# Changing a nanobody against a DUF3168 protein

The surface this nanobody is modelled to cover is largely helical, bordered by loops, and mixes hydrophobic side chains with polar and charged ones. It belongs to a DUF3168 domain-containing protein from Burkholderiales, shown here as what may be a single domain.

Target: MTVEDSIFAALKTLVADRVYRDVAPQTVTALPRITFQQVGGAPVNFVDAATLPDKKNARFQVNVWAADRDSAAALSRSVEDTLRAYTALQTTVLDEPTAVFEQDTRLYGTRQDFSFWF

Starting nanobody: QVQLQESGGGLVQAGGSLRLSCAASGRLSDLNIVGWYRQAPGKERELVATILSSGSTYYADSVRGRFTIARDNAKNTVYLQMNSLNPEDTAVYYCNANRLSPTSLGADEYWGQGTQVTVSS

Numbering runs sequentially along each chain, without an antibody scheme. All structures and outcomes come from prediction, and real binding may differ. Each variant is built on and compared with the best design so far, the incumbent. Changes are always in the binder.

## I33V+L52M

Q: What does I33V+L52M, in CDR1 and CDR2, do?

A: It is predicted to impair binding. Neither this variant nor the starting design has a reliable placement on the target, so contacts cannot explain the difference.

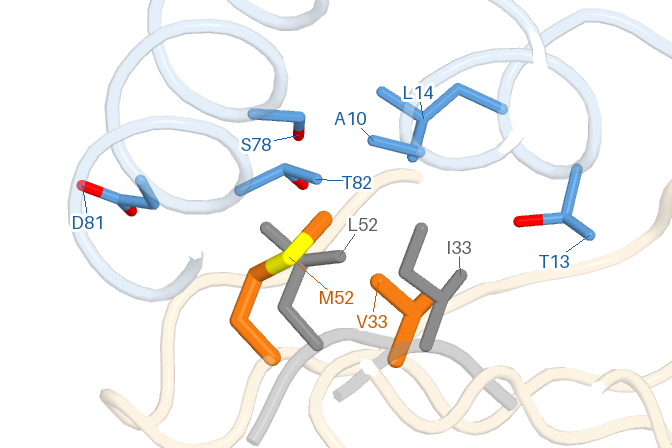
I33V+L52M with target L14, D81 and T82, showing old side chains in gray, new ones in orange and the target in blue. Here and below, any dashes link polar atoms that lie close in one sampled model; the discussion ignores those that don't recur across predictions.

## P102T+G106D

Q: How does P102T+G106D in CDR3 fare?

A: Predicted binding is greatly improved, and both changes are carried forward. A defined pose emerges, with T102 grazing target T87 and A88, and D106 grazing target M1 and Y86. Such light contacts suggest that replacing rigid proline and flexible glycine reshapes the loop, though neither change can be credited alone.

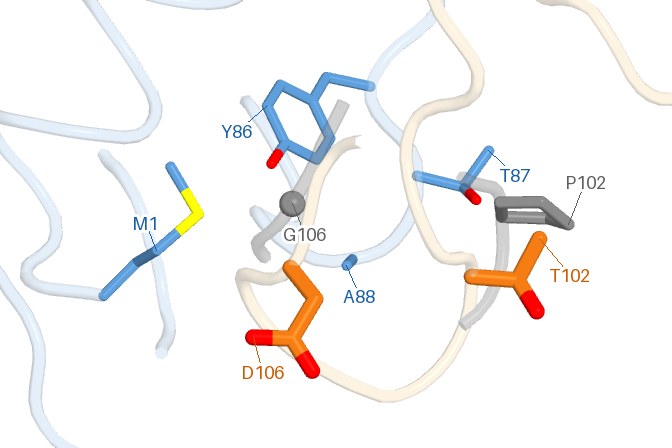
P102T+G106D with target M1, Y86, T87 and A88.

## T102P+D108Y

Q: What follows from T102P+D108Y in CDR3?

A: The modelled interface deteriorates sharply, leaving no dependable pose. T102 only brushes target T87 and A88, and D108 has no consistent partner, so either change might act through loop shape.

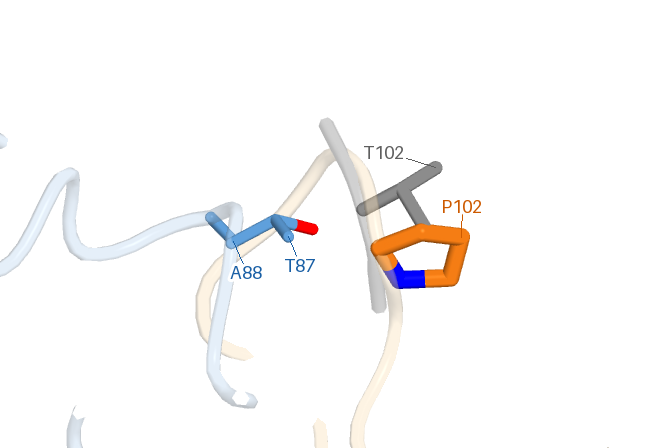
T102P with target T87 and A88.

## Y58T

Q: What happens with Y58T in CDR2?

A: The modelled interaction gets weaker. Y58 rests against target L14, A74, L75 and S78, whereas threonine just reaches S78. Neighboring contacts shift, including a new backbone hydrogen bond from binder T102 to target T87, but apparently cannot replace a ring covering this mostly hydrophobic patch.

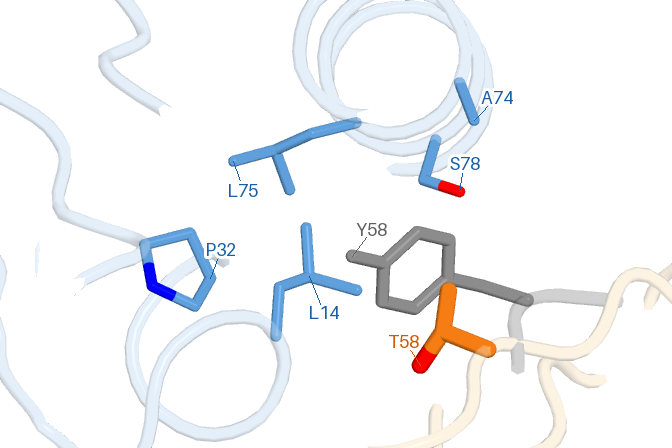
Y58T with target L14, A74, L75 and S78.

## L100I

Q: What is the effect of L100I in CDR3?

A: It is predicted to be very damaging. L100 lies against target Y86, but its isomer leaves the binder without a settled position. Isoleucine branches closer to the backbone, which may disturb the fit or the loop.

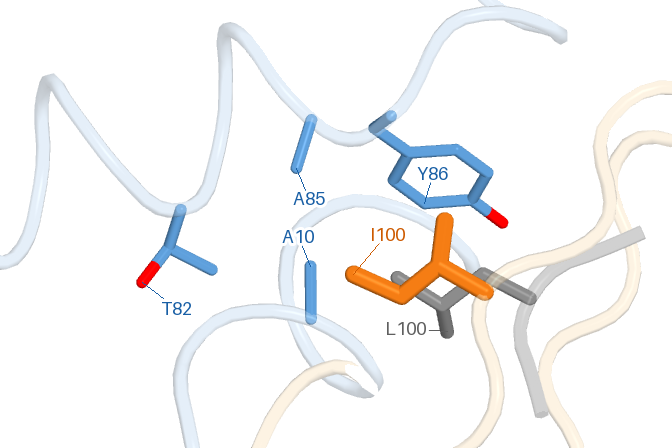
L100I with target A10, T82, A85 and Y86.

## Y58W+S104Y

Q: How does Y58W+S104Y, in CDR2 and CDR3, compare?

A: Predicted binding is greatly reduced, and the pose becomes uncertain. In the incumbent, Y58 covers the patch around target L75 while S104 skims target Y86 and A88. Either larger replacement could crowd its site.

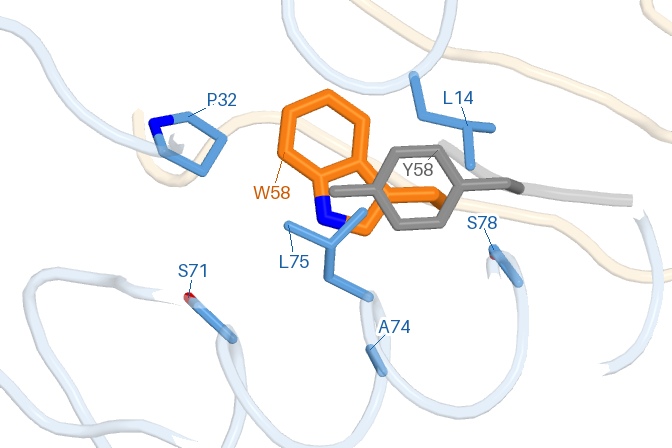
Y58W with target L14, P32, A74 and L75.

## Y58F+N98R

Q: What comes of Y58F+N98R, in CDR2 and CDR3?

A: The modelled interaction gets much weaker, with no trustworthy pose. Phenylalanine keeps the ring that meets target L75. Arginine puts a long, positive side chain where N98 lightly touches target A9, K12 and T13. Crowding or repulsion by K12 is plausible, but the pair does not isolate it.

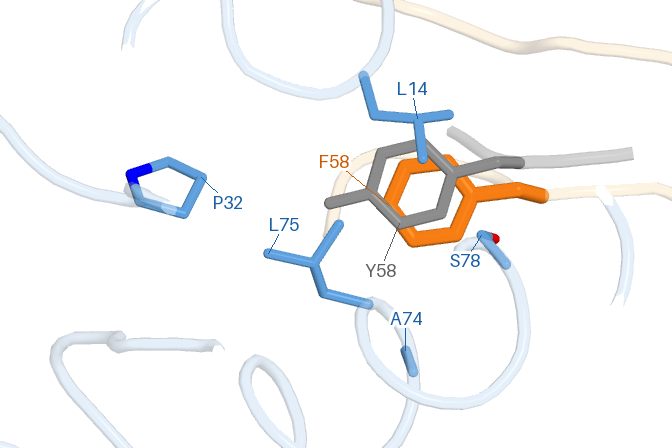
Y58F with target L14, P32, A74 and L75.

## L100V

Q: What does L100V in CDR3 do?

A: It is predicted to impair binding severely. The pose that sets leucine against target Y86 is no longer supported. Valine shares isoleucine's early branch, suggesting that shape matters here beyond hydrophobicity.

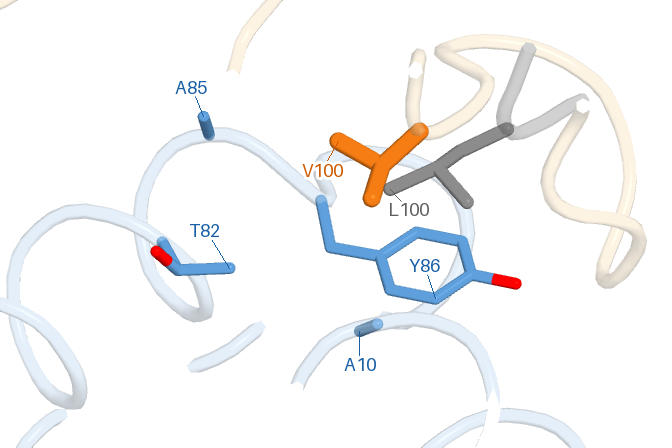
L100V with target A10, T82, A85 and Y86.

## S104T

Q: How does S104T in CDR3 fare?

A: Predicted binding is reduced. Serine and threonine both skim target Y86 and A88, so the contacts do not explain the cost of the extra methyl group.

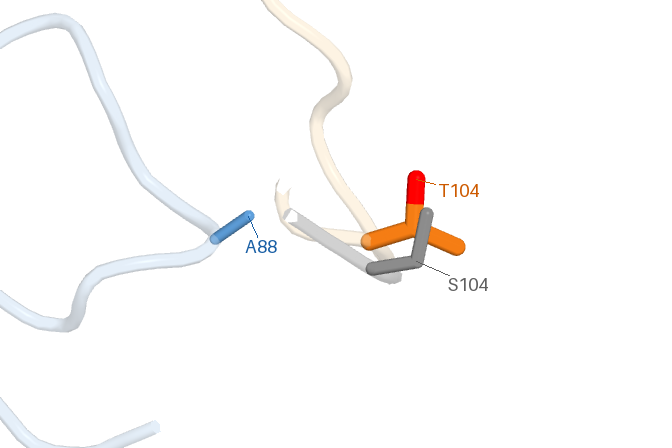
S104T with target A88.

## L100Y+E109D

Q: What happens with L100Y+E109D in CDR3?

A: The modelled interface deteriorates badly, and no reliable pose remains. Previously, L100 meets target Y86 and E109 forms a salt bridge with target K12. Tyrosine may fit poorly, or the shorter aspartate may fall short of the lysine.

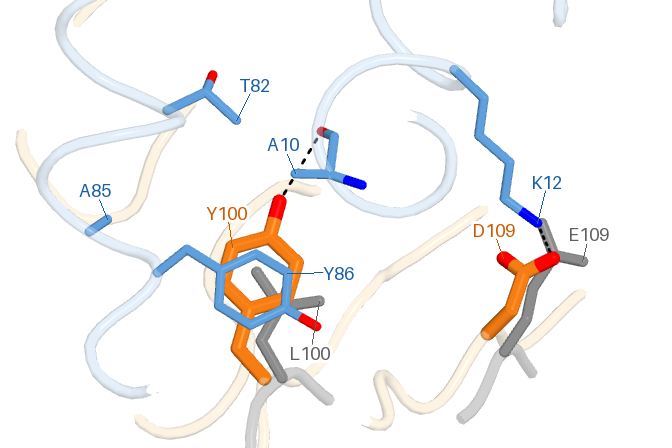
L100Y+E109D with target A10, K12 and Y86.

## D106Y

Q: What is the effect of D106Y in CDR3?

A: It is predicted to be highly damaging. D106 makes only glancing contact with target M1 and Y86, yet tyrosine leaves the placement unresolved. The loop may depend on aspartate's small size or charge.

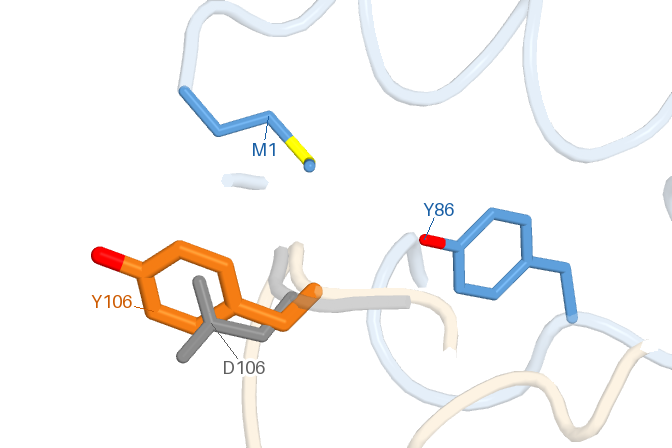
D106Y with target M1 and Y86.

## L52T

Q: What follows from L52T in CDR2?

A: The modelled interaction gets much stronger, and this variant becomes the incumbent. Leucine lies against target D81 and T82, whereas threonine nestles against S78 and D81 and hydrogen-bonds to D81. A hydroxyl probably suits that carboxylate better than a hydrocarbon does.

The surrounding interface adjusts too. Binder I33 moves from target A10 to L14 and T82. Binder Y37 gains a hydrogen bond to the backbone of target A16, while its packing on target T13 and that of binder L47 on target L14 are lost.

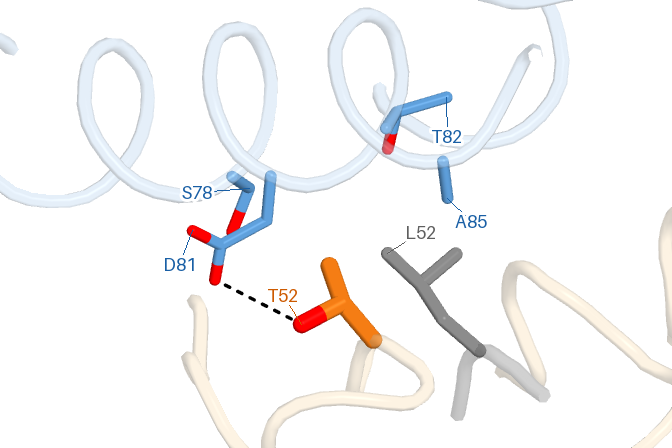
L52T with target S78, D81 and T82.

## S53W+N98D

Q: How does S53W+N98D, in CDR2 and CDR3, compare?

A: Predicted binding is drastically reduced, and the pose is lost. S53 has no regular target partner, but N98 now hydrogen-bonds to the backbone of target A9 and A10 and touches T13. Aspartate lacks asparagine's donor group, a possible cause, although the bulky tryptophan could also be responsible.

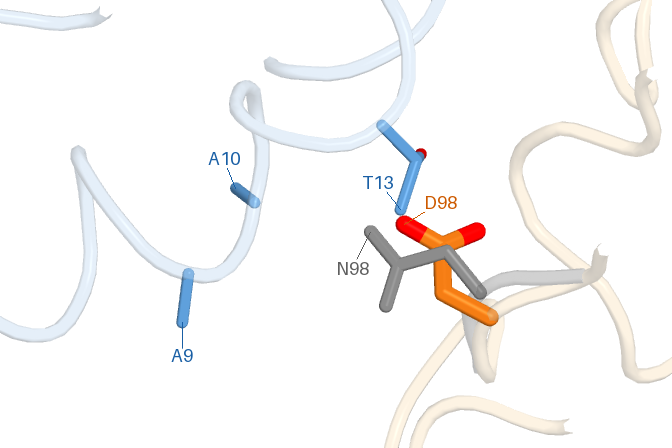
N98D, laid onto the earlier design's pose, with target A9, A10 and T13.

## Y58F

Q: What does Y58F in CDR2 do on its own?

A: It is predicted to be tolerated, with no clear gain, so tyrosine stays. Both rings lie against target P32, S71, A74 and L75, suggesting the hydroxyl is dispensable. This casts suspicion on N98R in the earlier pair, though that variant had a different residue at binder position 52.

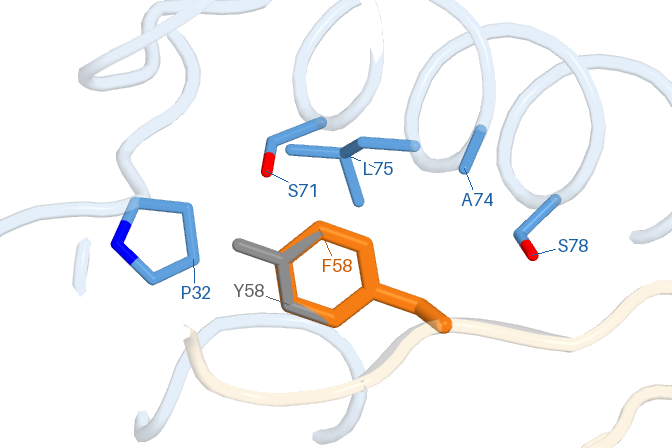
Y58F with target P32, S71, A74 and L75.

## L100W+T102G

Q: What comes of L100W+T102G in CDR3?

A: The modelled interface deteriorates, although a pose survives. Tryptophan keeps leucine's contacts with target A10 and Y86 and adds T82, while glycine, like threonine, grazes target T87 and A88. Binder I33, T50 and N96 gain contact with target T13, but N98 loses its hydrogen bonds to the target backbone. That loss may outweigh the gains, and either change could cause it.

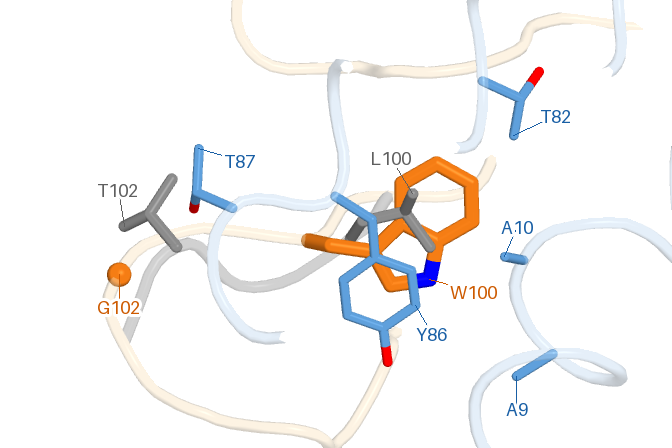
L100W+T102G with target A10, T82, Y86 and T87.

## S56K

Q: How does S56K in CDR2 fare?

A: It is predicted to impair binding greatly, leaving no credible pose. S56 sits against target R77 and hydrogen-bonds to D81. Lysine could in principle pair with D81, but is probably too long here and brings positive charge close to R77.

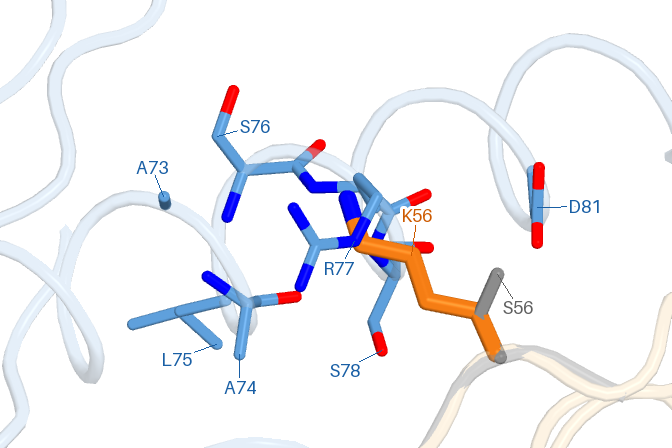
S56K, laid onto the earlier design's pose, with target R77, S78 and D81.

## N96H

Q: What happens with N96H in CDR3?

A: Predicted binding is essentially unchanged, and the incumbent stays. Asparagine only brushes target T13, whereas histidine presses against it and forms a hydrogen bond. However, binder N98 loses its T13 contact and its bond to the target A9 backbone, and binder A107 leaves A9. Gains and losses appear to cancel.

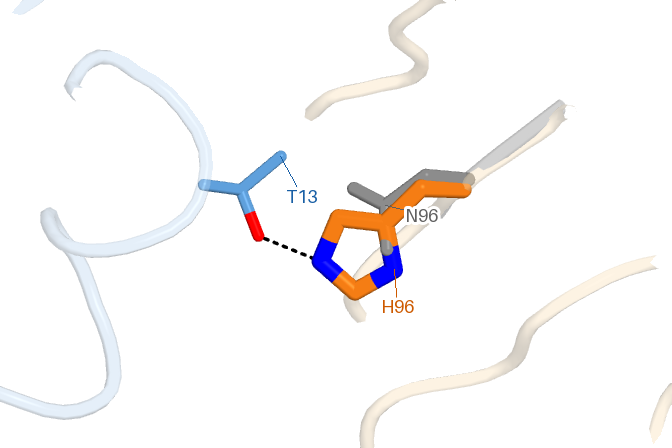
N96H with target T13.

## L52T+P102T+G106D

The best design overall carries these three changes. Its predicted binding is greatly improved over the start, and its interface is modelled with confidence.

Final nanobody: QVQLQESGGGLVQAGGSLRLSCAASGRLSDLNIVGWYRQAPGKERELVATITSSGSTYYADSVRGRFTIARDNAKNTVYLQMNSLNPEDTAVYYCNANRLSTTSLDADEYWGQGTQVTVSS

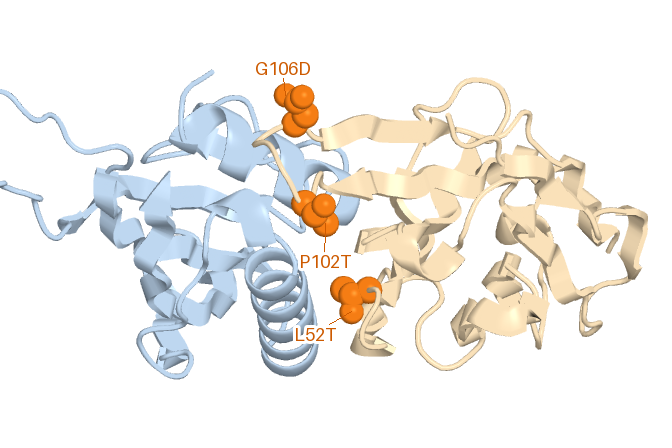
The whole final complex, with the target pale blue, the binder pale orange and side chains that differ from the start as orange spheres.

## What this target wants

The predictions favor small hydroxyl side chains around target D81, which accepts hydrogen bonds from binder T52, S54 and S56. They also favor a tyrosine or phenylalanine ring at binder position 58, over target P32, A74 and L75.

In CDR3, the favored arrangement has L100 against target A10 and Y86, N98 bonding to the target backbone at A9 and A10, and E109 paired with target K12, though N98 and E109 are never changed alone. T102, S104 and D106 appear worth keeping despite their light contacts.

Binder I33 and T50 cover target L14, and L105 meets target Y86, A88 and L89. The framework contributes too, with Y37 bonding to the target backbone and R64 pairing with target D68. No variant isolates these positions.

The predictions disfavor lysine at binder position 56, threonine at 58 or 104, isoleucine or valine at 100, and tyrosine at 106. They also warn against adding a contact at the expense of a neighbor's hydrogen bonds.